Shaping a minibinder against TonB

A tyrosine on a helix of Pedobacter TonB offers a binder both a broad aromatic ring and a polar tip. Nearby lie a histidine, an arginine and an exposed strand that leads toward a greasy patch of phenylalanine and valine. Our 71-residue minibinder lays two helices across this surface.

The target sequence is: MKKLMIFGCLTAATLFACTNTDKPKEPVSSDTMTVTEKIPEPITKDTSKVYDFVALDSQPSFPGGTHGFYEYLRTNLKYPPMAIKNNTEGKVYVSFVVETDGSLSDIKIDRKLGAGTDEEAVRVLKKSPKWIPGKYKGEVVRTKFNIPISFTLTDKKA

The starting binder is: NKAKLKELKRKFKRNQRKYAREFREFLREFIRNAKKGKDSGDQWIYMMQMMDMMEMQMDMMREAIKKVAAQ

Predicted complex (target, then binder):
């Protein structure tokens, strides 16, 4: 059944602790090797180059941070009537590129849910305010970002 | 290679710490709002959504590390 994660205390710690139990001692210097060494694959200043956020020095973010993004979703995401009718619940997995100017492009559904939810996830992202773009080695770069958008019927079905 | 793998693992742990900080800041805001009598039901949903996003991001980083390690 769903593990009802007890809100408040442990949920972040669980995700955090799972990897951090291995001697969380901060190393001496910021980096063992000069992190300025390029990633093994050739990285060029190509406007078509999209960086995985894994390699970034600074990740893209929504204005107001992660909280701001979920507040945006809370106020703008509309449960599709078809999904309400069908009791469709779940996650739509979406990917997009955060452009160097903060706009979102190349919005794709990585995993569909159906009943209009996929289209709604795209709609709300297309209306998103500009994000703060990611940086790599001091330069603003295009970054691929992936998120799940959840559709949950909490006080419906009355 | 080894240098790329080391760098990715280092950035993974750095991002993990960053997400933990962001989550703690969000949690403080959440508790503050709860003390103001705000509806906690919606907040639970958005808390879970934020955790799902962070987990997805960390999973993507793990996959990137696996890909480099398999080379």
């Amino acid at each position: 059944m769903k593990k009802l994660m007890i809100f408040g205390c442990l949920t972040a710690a669980t995700l955090f602790a799972c990897t951090n139990t291995d001697k969380p001692k901060e190393p001496v210097s910021s980096d063992t090797m000069t992190v300025t060494e390029k990633i093994p694959e050739p990285i060029t200043k190509d406007t078509s180059k999209v960086y995985d956020f894994v390699a970034l020095d600074s990740q893209p973010s929504f204005p107001g941070g992660t909280h701001g993004f979920y507040e945006y979703l809370r106020t703008n995401l509309k449960y599709p009537p078809m999904a309400i009718k069908n009791n469709t619940e779940g996650k739509v997995y979406v990917s997009f590129v955060v452009e160097t100017d903060g706009s979102l492009s190349d919005i794709k559904i990585d995993r569909k849910l159906g009943a209009g939810t996929d289209e709604e996830a795209v709609r709300v992202l297309k209306k998103s305010p500009k994000w703060i773009p990611g940086k790599y080695k001091g330069e603003v770069v295009r970054t691929k970002f992936n998120i799940p958008i959840s559709f949950t019927l909490t006080d419906k079905k009355a | 290679n080894k240098a790329k793998l080391k760098e990715l693992k280092r950035k993974f742990k750095r991002n993990q710490r960053k997400y933990a900080r962001e989550f703690r800041e969000f949690l403080r805001e959440f508790i503050r709002n709860a003390k103001k009598g705000k509806d906690s039901g919606d907040q639970w949903i958005y808390m879970m959504q934020m955790m799902d996003m962070m987990e997805m991001q960390m999973d993507m980083m793990r996959e990137a590390i696996k890909k480099v390690a398999a080379q």

Every verdict on binding here comes from evaluating a predicted structure, so structures and outcomes alike are computed rather than measured. Each candidate makes one or more swaps in the template, the best binder so far, and only an improvement replaces it.

The first candidate swaps Asn1 to Gln, Tyr46 to Ser and Met56 to Gln, and is predicted to be damaging. On binder helix 2, Tyr46 rests against TonB's Tyr70 and Arg74, while Met56 covers TonB's Tyr93 and the strand from Asn146 to Pro148. Losing that nonpolar surface may be the problem, but the candidate has no reliable placement to inspect.

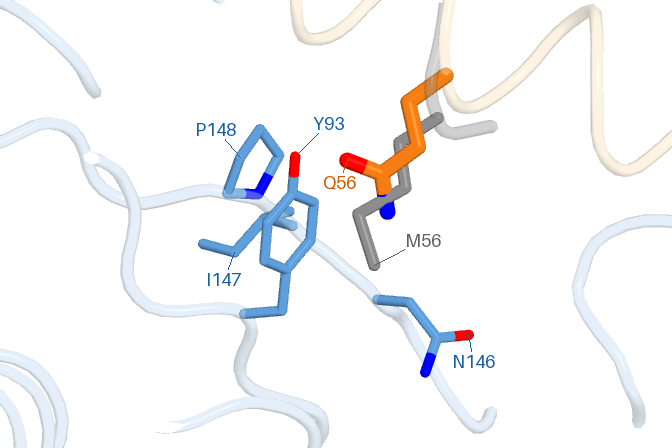
Met56 to Gln beside TonB's Tyr93, Asn146, Ile147 and Pro148, with the old side chain gray, the new one orange and target residues blue. Only one of the repeated predictions is pictured each time, with dashes for its possible hydrogen bonds; the text goes by what most predictions agree on, which may be fewer bonds.

Phe23 to Tyr, Asp52 to Phe and Glu55 to Phe are together predicted to be damaging. Of the original residues, only Asp52 steadily engages the target, through a salt bridge to TonB's Lys91 that phenylalanine cannot make. Where the new rings would settle is uncertain.

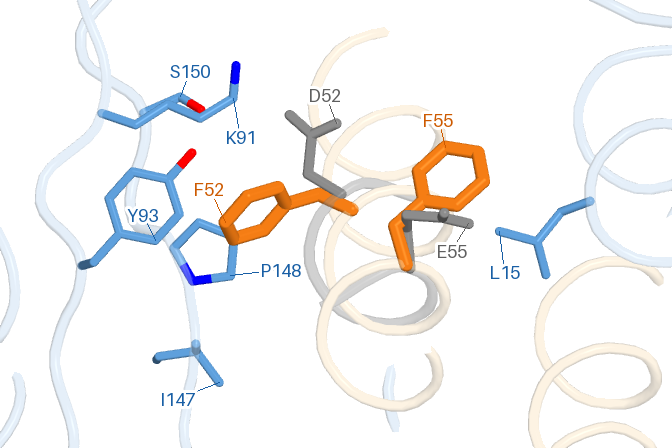
Asp52 to Phe and Glu55 to Phe, laid onto the template's pose near TonB's Lys91 and Tyr93.

Arg17 to Tyr is predicted to be tolerated, with no real gain or loss. Neither side chain at this helix 1 position keeps a contact with TonB, which probably explains the indifference. The template keeps its arginine.

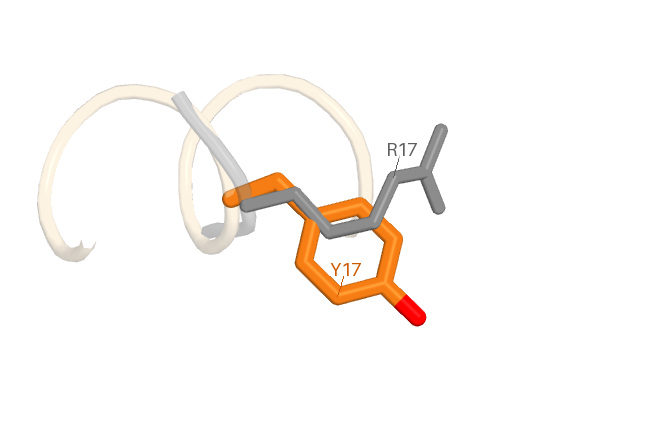
Arg17 to Tyr, with no target residue close enough to be drawn.

On its own, Gln49 to Trp is predicted to be damaging. The helix 2 glutamine fits against TonB's Tyr70 and Ser150 and hydrogen bonds to both. Tryptophan yields no dependable complex, suggesting that its large, rigid ring is a poor fit here.

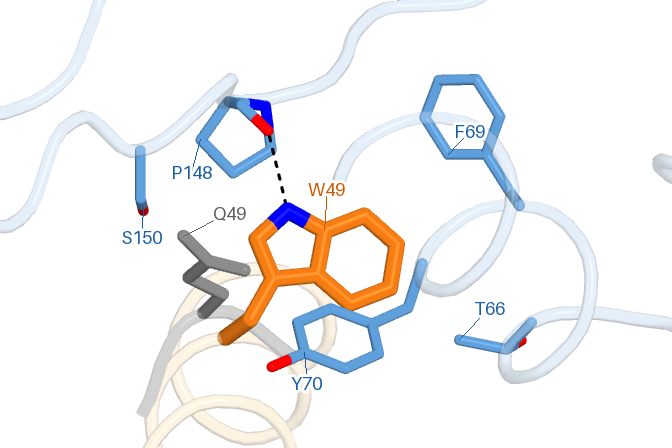
Gln49 to Trp among TonB's Thr66, Tyr70, Pro148 and Ser150.

Combining Lys18 to Arg, Gln49 to Asp and Met61 to Phe is predicted to be advantageous. The binder shifts, with Asp49 still against TonB's Tyr70 and hydrogen bonded to its Ser150. Phe61 takes over the methionine's place on TonB's Phe53 and Val54, a patch that plausibly suits a ring, while Arg18 only grazes the target. No single swap can claim the gain, and all three enter the template.

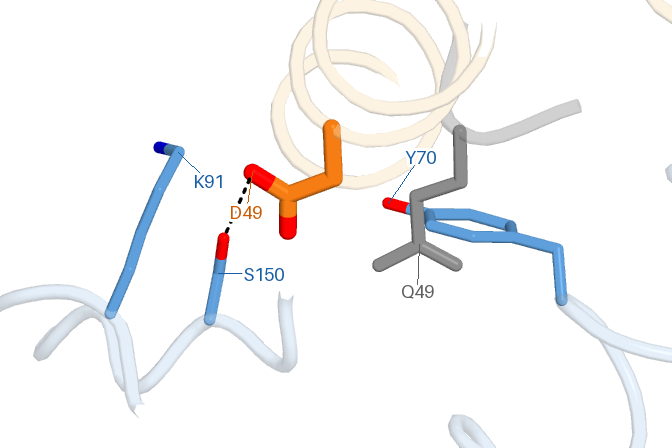
Gln49 to Asp beside TonB's Tyr70, Lys91 and Ser150.

Next comes Gln57 to His, which is predicted to be strongly advantageous. In the current template, this helix 2 glutamine touches only TonB's Phe53. Histidine also reaches TonB's Phe145 and hydrogen bonds to the backbone of its Asn146, recovering contacts the glutamine had at the start. A flat ring with polar nitrogens seems well matched to aromatic neighbors beside an exposed backbone. The pose adjusts, packing grows elsewhere, and His57 is carried forward.

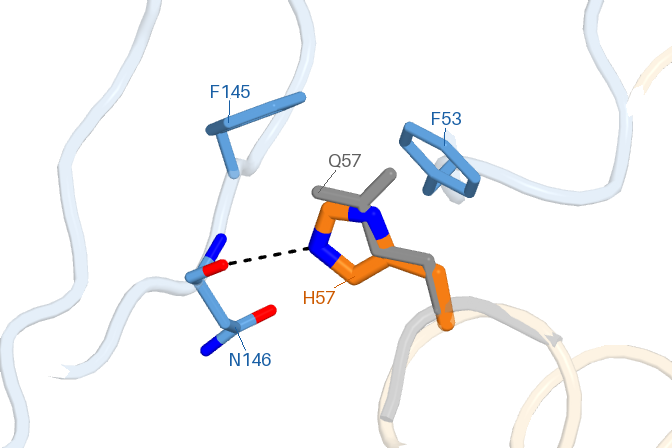
Gln57 to His with TonB's Phe53, Phe145 and Asn146.

A candidate with Arg14 to Tyr, Arg18 to Leu and Ala64 to Trp is predicted to be severely damaging. Arg14's hydrogen bond to the backbone of TonB's Asp57 disappears, and neither new helix 1 residue holds on to the target. Trp64 meets only TonB's Val54, as the alanine does. The binder's Asp49 also loses a salt bridge to TonB's Lys91, so missing polar contacts may account for the drop.

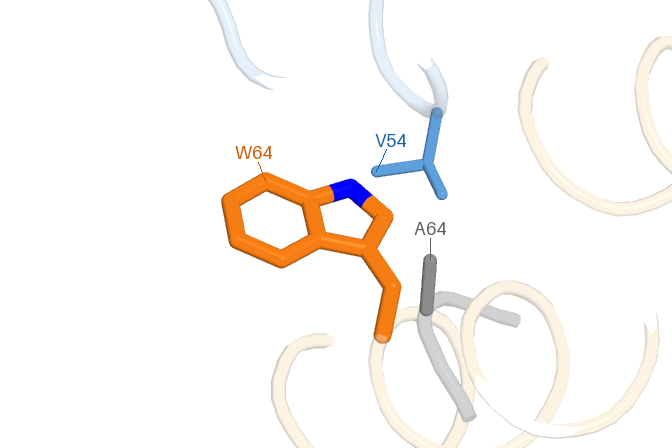
Ala64 to Trp next to TonB's Val54.

Glu22 to Pro, Glu29 to Ile and Ala64 to Leu make a set predicted to be highly damaging. The two glutamates tie helix 1 to TonB's Thr66 and His67, respectively, through hydrogen bonds. Their replacements cannot do that, and proline tends to disrupt a helix. Either effect could explain why no convincing bound arrangement emerges.

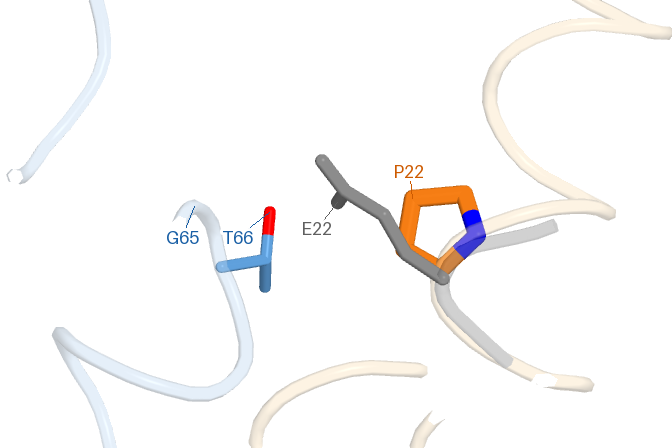
Glu22 to Pro near TonB's Gly65 and Thr66.

The prediction for Ala20 to Gly, Met56 to Pro and Phe61 to Trp is that they are severely damaging. In the template, Met56 lies on TonB's Asn146 and Ile147, and Phe61 on its Phe53 and Val54. The candidate cannot be placed with confidence. Glycine may loosen helix 1 and proline may kink helix 2, leaving the tryptophan's own effect unknown.

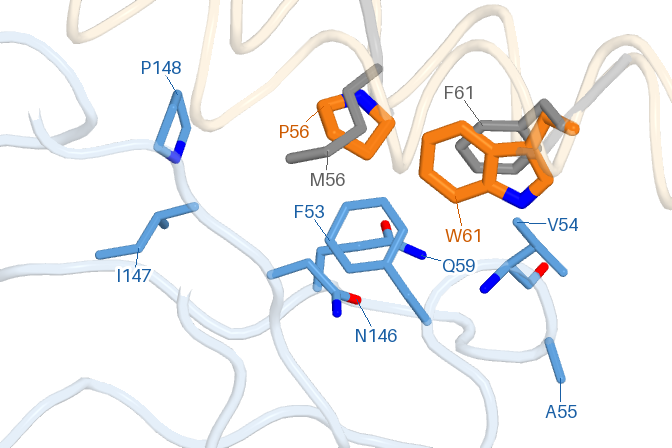
Phe61 to Trp and Met56 to Pro, laid onto the template's pose by TonB's Phe53, Val54, Asn146 and Ile147.

Swapping Arg14 to Met, Glu55 to Gln and Met60 to Trp is predicted to be damaging. Trp60 keeps the contact with TonB's Phe53 and adds its Asn146, while position 55 stays unengaged. However, Met14 gives up the hydrogen bond to the backbone of TonB's Asp57, and the binder's Asp42 stops packing against TonB's Arg74. Those losses may outweigh the added contact.

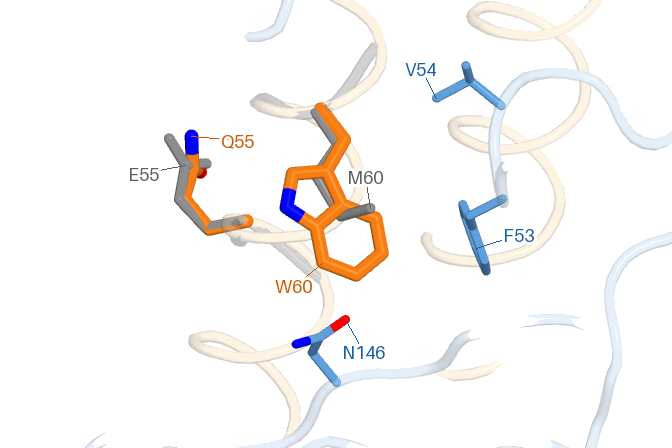
Met60 to Trp and Glu55 to Gln with TonB's Phe53, Val54 and Asn146.

Taken together, Arg18 to Lys, Glu22 to Lys and Glu55 to Ala are predicted to be very damaging. Glu22 hydrogen bonds to both the backbone and side chain of TonB's Thr66, whereas lysine makes no lasting contact and the binder moves. Replacing a hydrogen bond acceptor with a positively charged donor is the likeliest cause, since the other two positions have little contact before or after.

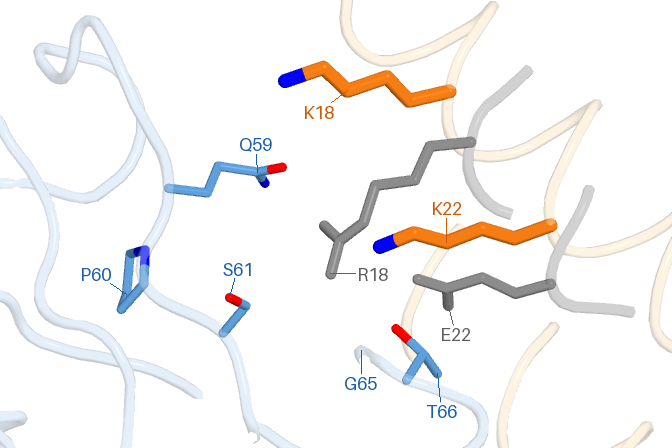
Glu22 to Lys and Arg18 to Lys near TonB's Gln59, Gly65 and Thr66.

Arg18 to Lys returns with Glu22 to Leu and Met48 to Val, and the combination is predicted to be highly damaging. Leucine also forfeits the bonds to TonB's Thr66, and several helix 2 contacts slip, although position 48 itself stays off the target. With a neutral replacement faring badly too, the missing hydrogen bonds look like the common thread.

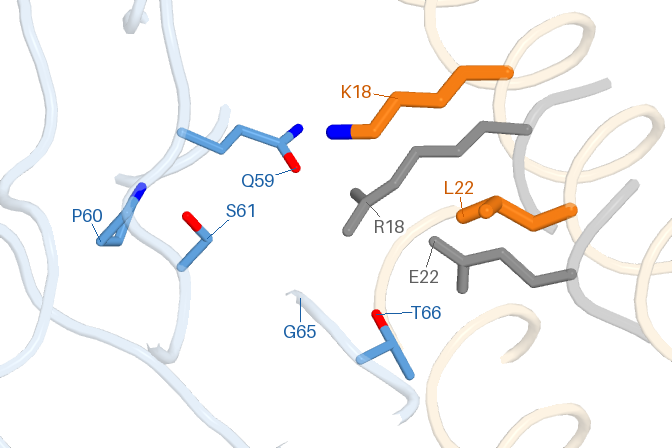
Glu22 to Leu and Arg18 to Lys near TonB's Gln59, Gly65 and Thr66.

The single swap His57 to Phe is predicted to be severely damaging. Phenylalanine still meets TonB's Phe53 and Phe145, and even adds its Ile147, but cannot hydrogen bond to the target backbone at Asn146. The pose changes, and the binder's Asp42 lets go of TonB's Arg74. This clean comparison suggests that histidine's polar nitrogens supply something ring packing alone cannot.

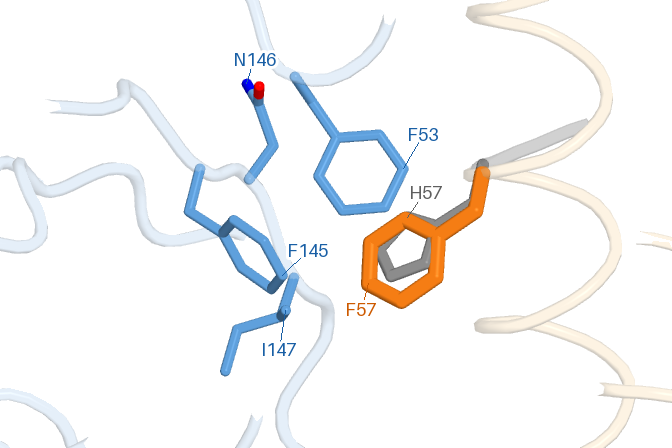
His57 to Phe among TonB's Phe53, Phe145, Asn146 and Ile147.

Glu7 to Asp, Ile45 to Lys and Met60 to Gln are jointly predicted to be advantageous. Shortening residue 7 removes a close approach between its negative charge and TonB's Asp57. Where Ile45 leans on TonB's Thr152 and Thr154, lysine keeps the former and hydrogen bonds to the target backbone at Ser150. Gln60 stays on TonB's Phe53 and adds a hydrogen bond to its Asn146. Any of these could help, even as the binder's Asp49 loses polar contacts, and all three swaps join the template.

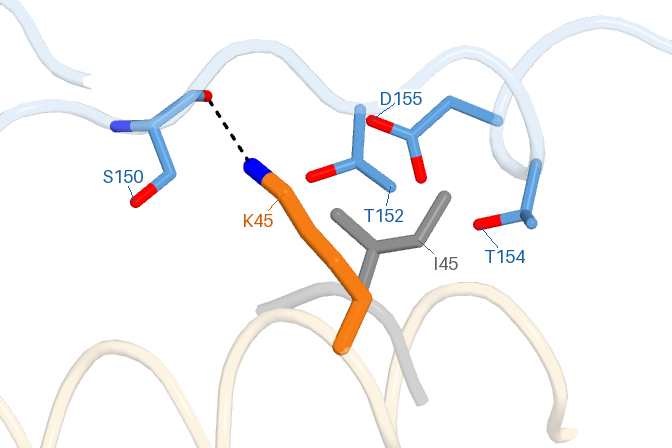
Ile45 to Lys alongside TonB's Ser150, Thr152 and Thr154.

With Phe12 to Tyr, Tyr19 to Thr and Asp42 to Arg, the change is predicted to be strongly damaging. The first two swaps remove only glancing contacts. The third replaces a helix 2 salt bridge to TonB's Arg74 with two positive charges side by side, making repulsion a reasonable explanation.

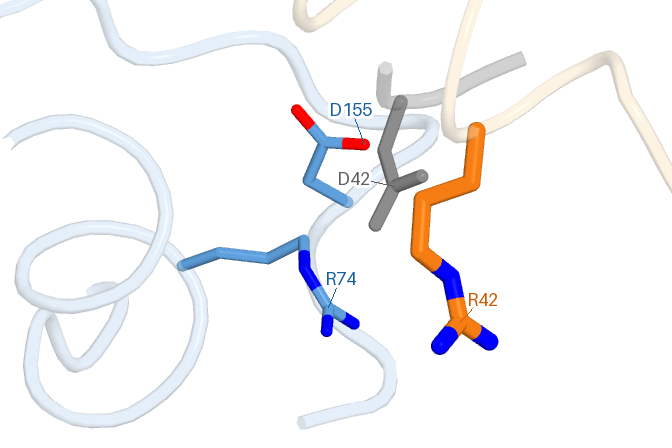
Asp42 to Arg near TonB's Arg74 and Asp155.

Another candidate carries Asp49 to Ile, Gln60 to Val and Arg62 to Ser, and is predicted to be very damaging. Ile49 remains on TonB's Tyr70, and residue 62 loses only a faint contact. Val60 touches TonB's Phe53 and Asn146 but lacks the glutamine's hydrogen bond. That loss may contribute, along with a shift that breaks the salt bridge from the binder's Asp42 to TonB's Arg74.

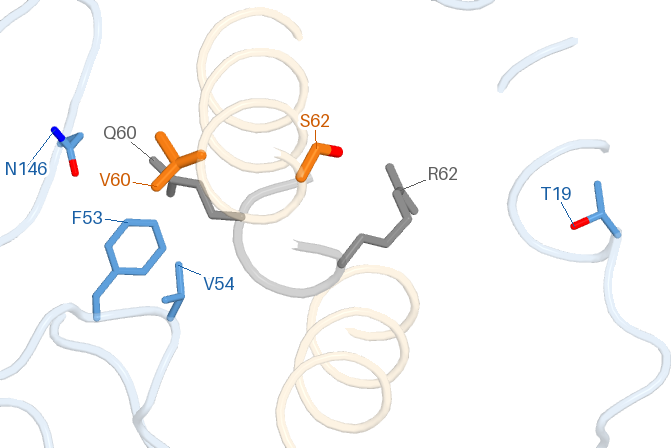
Gln60 to Val and Arg62 to Ser with TonB's Thr19, Phe53, Val54 and Asn146.

Changing Leu8 to Phe, Lys11 to Arg and Asp49 to Glu is predicted to be severely damaging. Phe8 sits more fully on TonB's Val54. Arg11 preserves the lysine's hydrogen bond and salt bridge but loses its packing along TonB's Ala55 to Asp57. The longer Glu49 reaches TonB's Ser150, from which the binder's Lys45 withdraws. Keeping the same charges apparently does not guarantee the same fit.

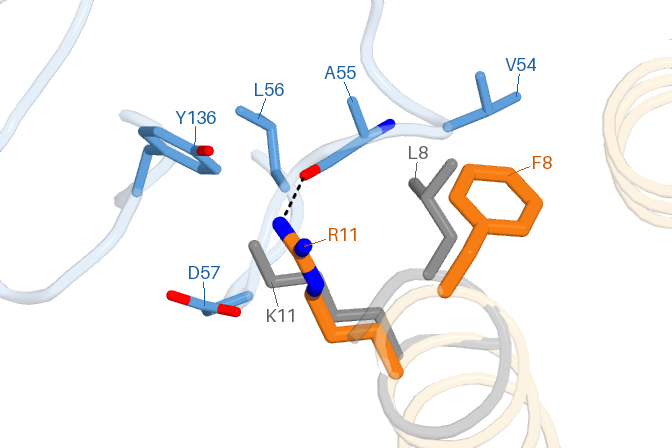
Lys11 to Arg and Leu8 to Phe beside TonB's Val54, Ala55, Leu56 and Asp57.

Leu8 to Tyr, Tyr46 to Asp and Val68 to Ala are predicted to be advantageous as a group. Tyr8 settles onto TonB's Val54, which leucine only brushes, and position 68 stays clear of the target. Asp46 gives up the tyrosine's packing on TonB's Tyr70 and Leu73, gaining a hydrogen bond to its His67 and a salt bridge to its Arg74. An acid plausibly suits that pair, though its share of the gain is not isolated. All three swaps are kept.

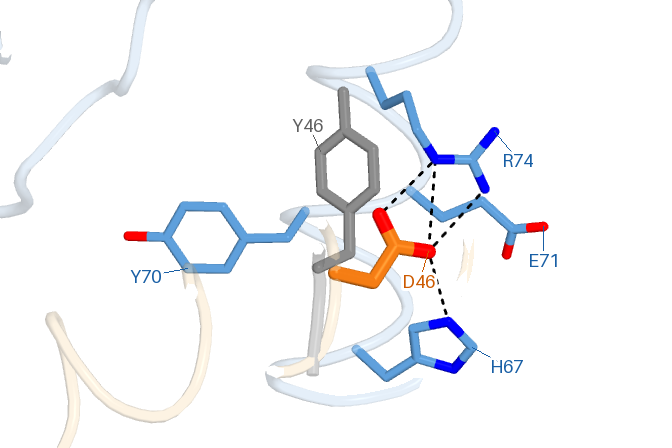
Tyr46 to Asp among TonB's His67, Tyr70, Glu71 and Arg74.

That candidate is the best overall, with a confidently modelled interface and predicted binding far better than the starting design's.

Its sequence is: NKAKLKDYKRKFKRNQRRYAREFREFLREFIRNAKKGKDSGDQWKDMMDMMDMMEMHMDQFREAIKKAAAQ

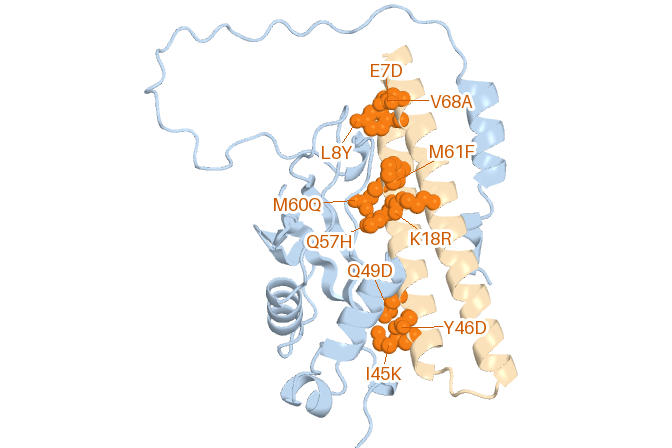
The whole final complex, with TonB pale blue, the binder pale orange and side chains that differ from the start as orange spheres.

The predictions favor a binder that pairs packing with well-placed polar groups. The clearest case is histidine at binder position 57, which lies against TonB's Phe53 and Phe145 while bonding to the strand backbone. Evidence elsewhere comes mostly from grouped swaps. It points to a hydrogen bonding glutamine at 60, aromatic rings at 8 and 61 by TonB's Val54, and a compact aspartate at 49 by its Tyr70. The binder's Met53 and Met56 provide nonpolar cover for the target's Ile147 and Pro148.

Around that center, the predictions favor acids at binder positions 42 and 46 facing TonB's Arg74, glutamate at 22 for its Thr66, and Lys11 and Arg14 for its Asp57, with the binder's Asp52 paired to TonB's Lys91. They disfavor a purely nonpolar ring at 57 and tryptophan at 49 and, less directly, prolines within the helices, like charges across the interface and swaps that surrender the hydrogen bonds to TonB's Thr66.